# Side-chain swaps in a minibinder against a PTS EIIA domain

We began with a minibinder of 93 residues that laid two helices and the loop between them against its target, a PTS EIIA type-1 domain-containing protein from Bacilli.

Starting design: GLTPEERRRLIEGIDIFEYLARAPLRDARRLPKEVGRFIYNRFIAIIRVFSPDVARRVEREAPREELLARADEPDDFFDELIAVIARAIDAAQ

Target: MFNFFKKKNSVTAPMRGTLLPLSQVSDPVFASKAMGDGFAVEPTDGGVYSPVSGKVTSIFPTKHAFGLVDEKGHEILVHIGIDTVSLQGEGFEVFVSEDDAVNTATKLAAVDLSVLKAQQKPATTMVIFTNQPELEINIVKSNVTAQAEVLAY

Co-folded model of the target and the binder:
Amino acid sequence: MFNFFKKKNSVTAPMRGTLLPLSQVSDPVFASKAMGDGFAVEPTDGGVYSPVSGKVTSIFPTKHAFGLVDEKGHEILVHIGIDTVSLQGEGFEVFVSEDDAVNTATKLAAVDLSVLKAQQKPATTMVIFTNQPELEINIVKSNVTAQAEVLAY
Amino acid sequence: GLTPEERRRLIEGIDIFEYLARAPLRDARRLPKEVGRFIYNRFIAIIRVFSPDVARRVEREAPREELLARADEPDDFFDELIAVIARAIDAAQ
């Protein structure tokens, strides 16, 4: 890549696994895009990395979700699993604090996938652009590593 | 009405979005109108996933432009809107 086209505004997969469109997520709030458009990963590994370069704006008390803002002011939700708020933090470890600067190599969290499986919670993890109502994201299902580029804007 | 599971999922979605939306505004003294409209519309969209009737009740009790006109600070806006949403959800049991 030439210097002119750096990947500063890349959005990357937060986890290793299968990339899929939001419409295939089992939670109706996310699948309907009521909270915004984005994408999901069905993970094979519990490491969770920032999908953007920017800053941590919030860490949910139950450790299953993170608010981020990228360098262009896009607000992003990273939501780990479905109905995982009910676990009350069990199986999650957080590696960042509010207001931390992040990039796509920054680990936000680790989730113990065996805990989610034992509690019958899908590990489907979503990246949602919550303040971009005109954004439309088209995803072709594929296998990704964490930090693999999903889209650029 | 809402089933107990739909009620739980709806309340969870509201809590998620409230937590996200408040964070960038925690030091703001004013709520910009365009930001307020966007936040309001997002809450309504989440509610409508589960019940158009609850969404209409919220819109009737706290019409967007009237709420924005009287809510000078972000916390006033959120506190009033969330109270209206909670009452509307409770009424749908």

Every structure and every effect on binding here came from computation, and none was measured.

On the binder's first helix, Ile16, Phe17, Tyr19 and Leu20 covered a hydrophobic patch around the target's Met35, Phe60 and Leu77. The second helix ran from Phe38, beside the target's Pro133, to Val49 and Phe50, beside its Pro28. From the binder's loop, Arg26 reached the target's Thr57 and Asp99.

Each design carried one swap and was compared with the reference, meaning the best design so far. At first, that was the starting design.

## Tyrosine in place of Phe38

With tyrosine in place of Phe38, on the binder's second helix, the design ranked far lower, and phenylalanine stayed. The original ring had rested against Thr130, Asn131 and Pro133 in a target loop. Tyrosine kept Pro133 and hydrogen-bonded to the Thr130 backbone, but gave up the other packing. Accommodating the hydroxyl probably shifted the ring, at a cost the new bond could not repay.

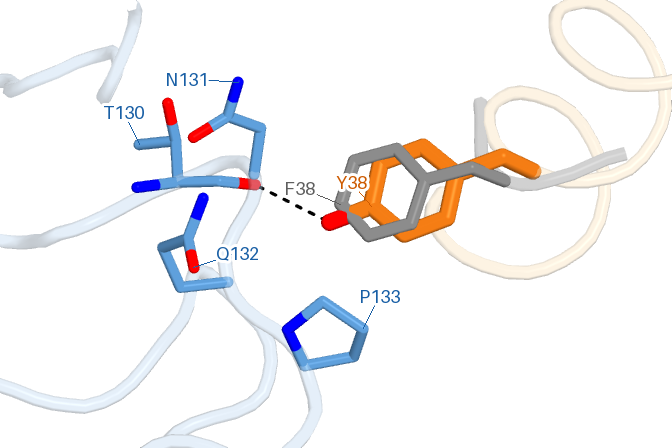
Tyrosine (orange) in place of the binder's Phe38 (gray), with target residues Thr130, Asn131, Gln132 and Pro133 in blue. Each close-up shows one of several predicted models, with close polar atoms joined by dashes; the description keeps to bonds found in a majority of the models.

## Asparagine in place of Arg9

Asparagine in place of Arg9, on the first helix, ranked lower and was dropped. Arginine had formed a salt bridge with the target's Asp27. Asparagine, shorter and uncharged, only grazed the target's Pro28 and Val29, so the missing charge pair was the likely cause.

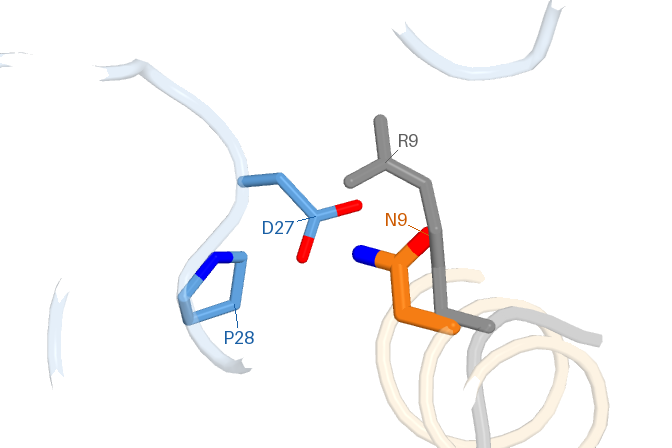
Asparagine in place of Arg9, near the target's Asp27 and Pro28.

## Lysine in place of Val35

Lysine in place of Val35, on the second helix, ranked higher, and this design became the reference. Valine had made no lasting contact with the target, whereas lysine formed a salt bridge with Glu75 on a target strand. Its length and positive charge apparently brought an idle position into the interface.

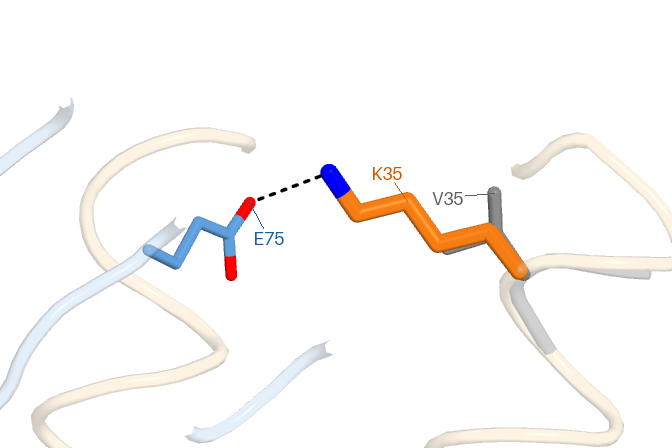
Lysine in place of Val35, with the target's Glu75.

## Valine in place of Tyr19

The ranking hardly moved with valine in place of Tyr19, on the first helix, and the reference kept tyrosine. That ring had touched the target's Ser58, Phe60 and Pro61, with a hydrogen bond to the Ile59 backbone. Valine held only Phe60. Elsewhere, the binder's Ile16 and Leu20 gained contact with the target's Leu77, and Pro24 with its Glu75, while Leu20 left its Thr130. This repacking may have offset the loss.

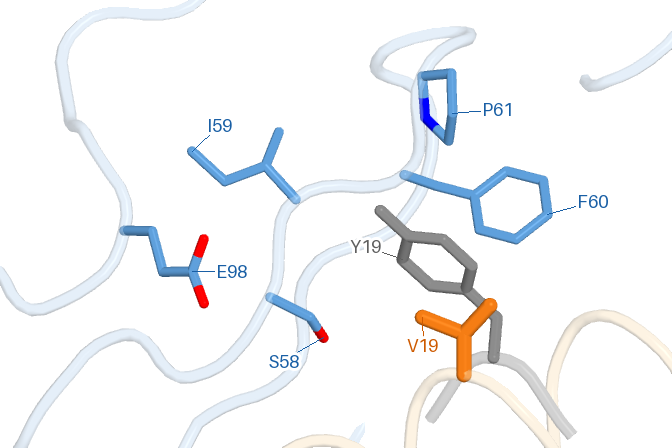
Valine in place of Tyr19, with the target's Ser58, Ile59, Phe60 and Pro61.

## Aspartate in place of Glu12

Aspartate in place of Glu12, also on the first helix, ranked about level with the reference and was not kept. Both acids lay against the target's Val85 and close to its negatively charged Asp83. Shortening the side chain thus left the packing and the like-charge pairing much as they were.

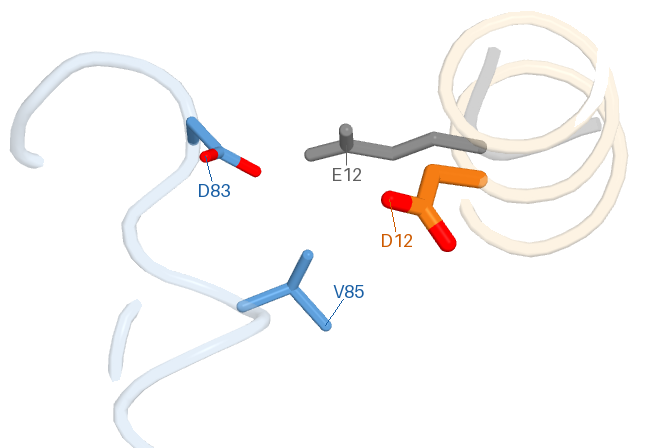
Aspartate in place of Glu12, beside the target's Asp83 and Val85.

## Phenylalanine in place of Pro24

With phenylalanine in place of Pro24, at the end of the first helix, the design ranked higher and became the reference, carrying Lys35 with it. Proline had only brushed the target's Glu75. Phenylalanine settled against Thr57, Leu68 and Glu75 on the target's strands, and the binder's Leu20 gained contact with the target's Leu77. The larger side chain seemed to cover a surface that proline could not reach.

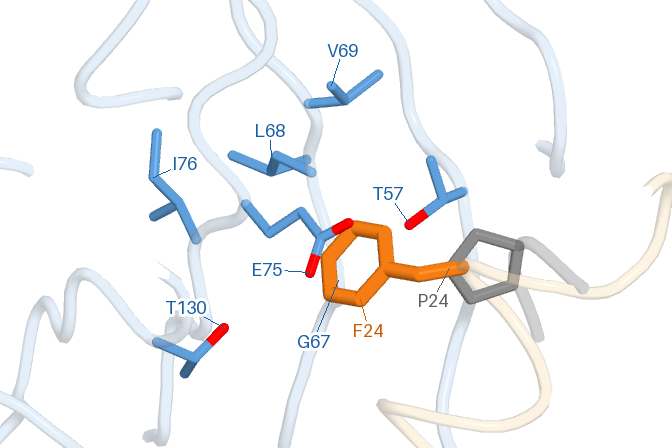
Phenylalanine in place of Pro24, with target residues including Thr57, Leu68 and Glu75.

## Arginine in place of Glu12

Arginine in place of Glu12 made little difference to the ranking, so glutamate remained. Arginine kept the contact with the target's Val85, leaned on its Asp83 and replaced the like-charge pairing with a salt bridge. We might have expected a gain from that, and the contacts did not explain its absence.

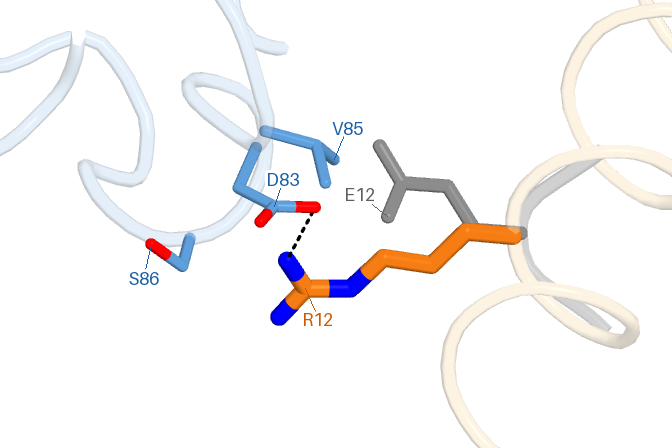
Arginine in place of Glu12, with the target's Asp83, Val85 and Ser86.

## Phenylalanine in place of Arg42

Phenylalanine in place of Arg42, in the middle of the second helix, ranked far lower and was set aside. Arginine had lain along the target's Met35 and hydrogen-bonded to the backbone at Ala34 and Thr130. The new design could not be placed reliably on the target, so its contacts were unknown. Perhaps a rigid, bulky ring fitted poorly among those polar backbone groups.

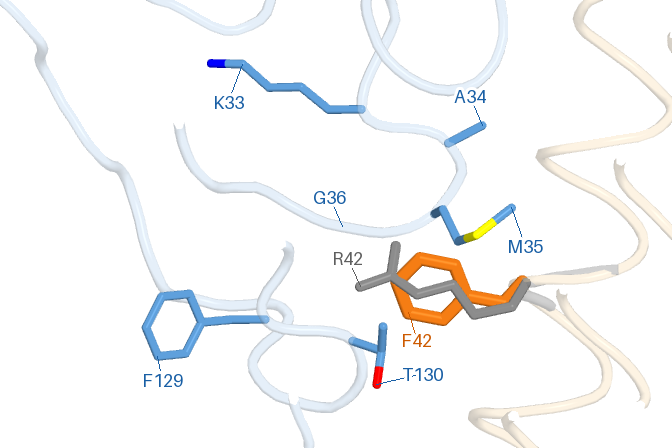
Phenylalanine in place of Arg42, laid onto the reference's pose, with the target's Ala34, Met35 and Thr130.

## Threonine in place of Arg42

With threonine in place of Arg42, the design ranked about the same, and the reference stood. Threonine lost arginine's backbone hydrogen bonds and only skimmed the target's Ala34 and Met35, while the binder's Ile46 shifted its contact from Ala34 to Met35. Those bonds therefore looked dispensable, and phenylalanine's trouble more likely came from its bulk or shape.

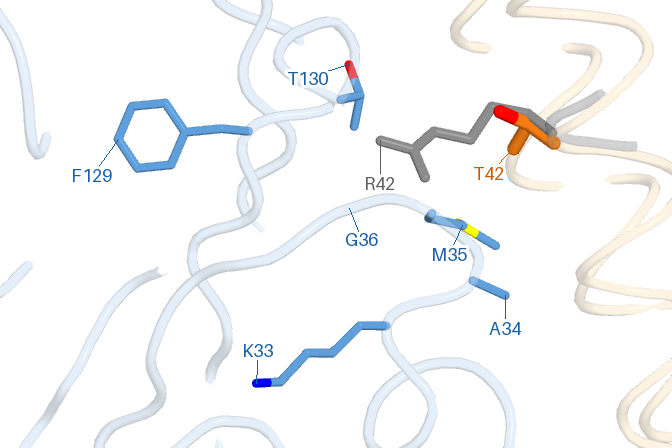
Threonine in place of Arg42, with the target's Ala34, Met35 and Thr130.

## Arginine in place of Phe24

Arginine in place of Phe24 ranked on a par with the reference and was not carried forward. Like the ring, it lay against the target's Thr57 and Glu75, though it traded Leu68 for Val69. It also formed a salt bridge with Glu75 while the binder's Lys35 lost its own, so one charge pair may simply have replaced another. Along the second helix, Arg42 and Ile46 gained contacts with the target's Met35, while Phe38 parted from its Thr130 and Ala45 from its Ala34.

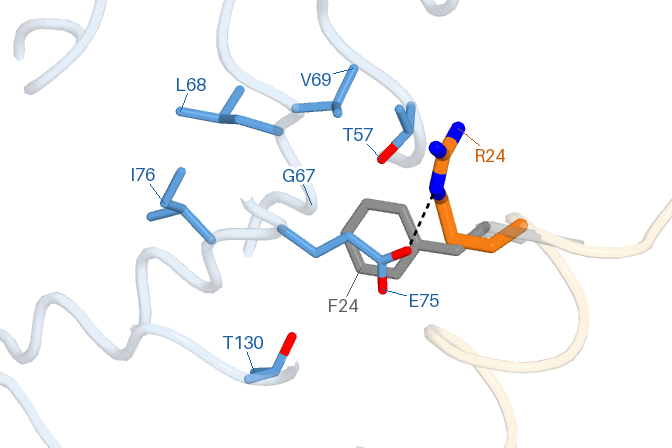
Arginine in place of Phe24, with the target's Thr57, Leu68, Val69 and Glu75.

## Isoleucine in place of Phe24

Isoleucine in place of Phe24 left the ranking essentially unchanged, and phenylalanine stayed. Isoleucine still covered the target's Thr57 and Glu75 but missed Leu68, and the binder's Ala45 lost touch with the target's Ala34. Since phenylalanine, arginine and isoleucine fared alike, their shared packing on Thr57 and Glu75 probably mattered more than an aromatic ring.

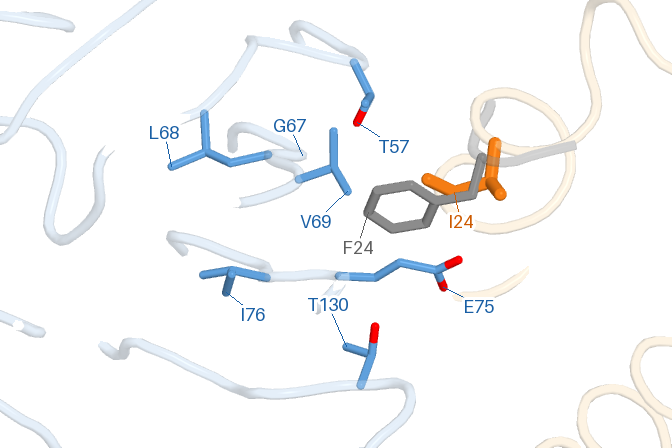
Isoleucine in place of Phe24, with the target's Thr57, Leu68 and Glu75.

## Leucine in place of Phe17

The design with leucine in place of Phe17, on the first helix, roughly tied with the reference and did not replace it. Either side chain rested on the target's Met35, suggesting that an aliphatic group served as well as a ring. Nearby, the binder's Ile16 took over from Leu20 against the target's Leu77, and the binder's Ile46 also reached Met35.

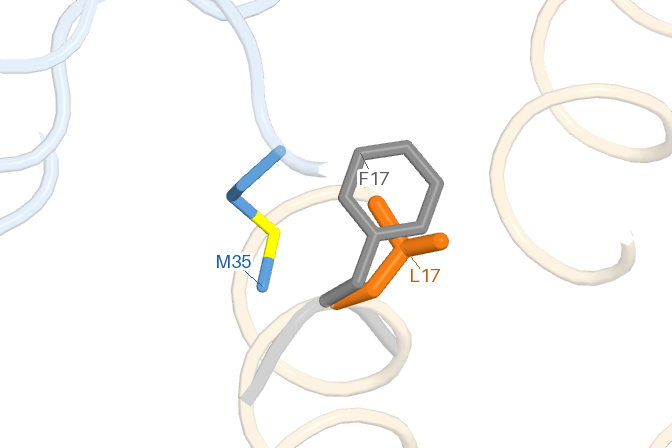
Leucine in place of Phe17, beside the target's Met35.

## Methionine in place of Val49

Methionine in place of Val49, late in the second helix, ranked lower, so valine was retained. Methionine kept valine's contact with the target's Pro28 and extended to Ser32. However, the binder's Ala45 came away from the target's Ala34, and Ile46 from its Val29. The longer side chain may have propped this part of the helix off the surface.

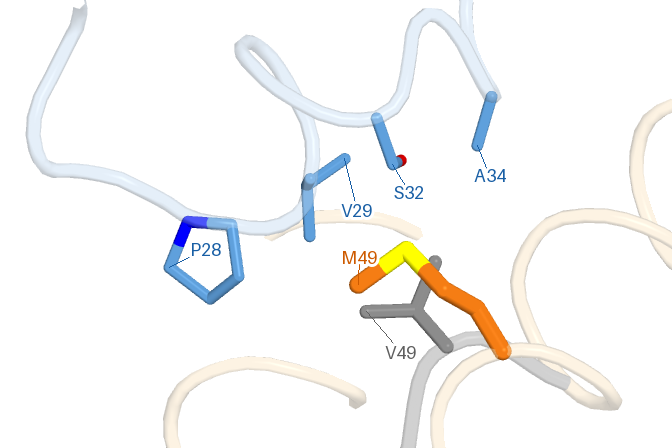
Methionine in place of Val49, with the target's Pro28, Val29, Ser32 and Ala34.

## Histidine in place of Arg8

Histidine in place of Arg8, early in the first helix, ranked neither clearly higher nor lower and was not adopted. In the reference, arginine formed a salt bridge with the target's Asp83. Histidine made a hydrogen bond there instead, and the binder's Ala45 lost contact with the target's Ala34. A full charge pair with Asp83 seemed to add little.

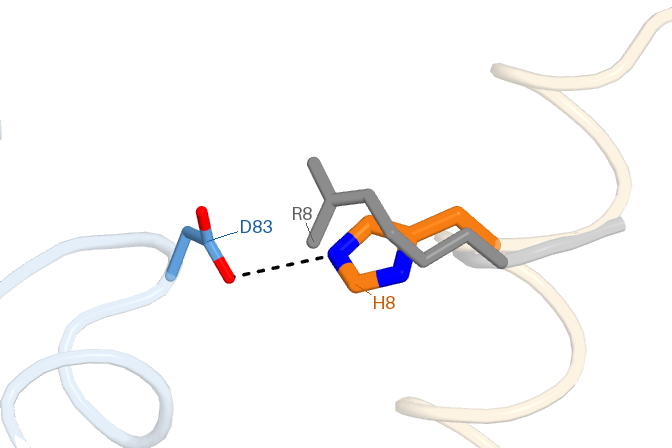
Histidine in place of Arg8, with the target's Asp83.

## Histidine in place of Glu12

The ranking held steady with histidine in place of Glu12, and the reference was unchanged. Histidine kept the contact with the target's Val85 and offered Asp83 a hydrogen bond where glutamate had presented a like charge. Acids, arginine and histidine all fared similarly here, possibly because water screened the charges.

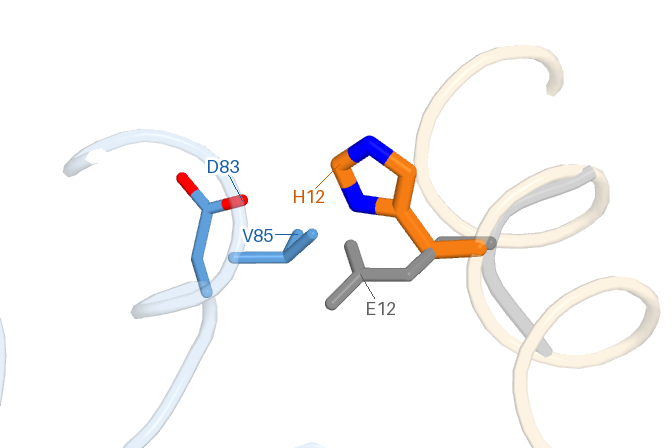
Histidine in place of Glu12, beside the target's Asp83 and Val85.

## Lysine in place of Val35 with phenylalanine in place of Pro24

The best design overall carried lysine in place of Val35 and phenylalanine in place of Pro24. It ranked far higher than the starting design, and its interface was predicted with confidence.

Final design: GLTPEERRRLIEGIDIFEYLARAFLRDARRLPKEKGRFIYNRFIAIIRVFSPDVARRVEREAPREELLARADEPDDFFDELIAVIARAIDAAQ

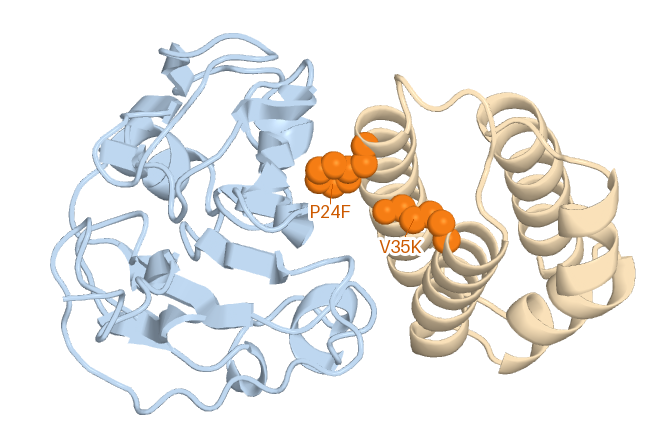
The whole final complex, with the target in pale blue, the binder in pale orange and its changed side chains, Phe24 and Lys35, as orange spheres.

So what did this target want from a binder? The predictions favored engaging its strands around Glu75, with a long, positive side chain at binder position 35 and one at 24 large enough to cover the target's Thr57 and Glu75. They also favored keeping phenylalanine at 38 against the target's Thr130 to Pro133 loop, arginine at 9 opposite its Asp27, and compact valine at 49 against its Pro28.

The binder's Ile16, Leu20, Ile46 and Phe50 supplied further hydrophobic contact in the model, and Arg26 polar contact, though none was varied. There was latitude for leucine at 17, valine at 19 and threonine at 42, and changing how positions 8 and 12 met the target's Asp83 did little for predicted binding.

The predictions argued against a hydroxyl on the ring at 38, a bulky aromatic at 42, a short neutral residue at 9 and a longer side chain at 49. At 38 and 49 in particular, they favored preserving the existing packing over gaining a new contact at its expense.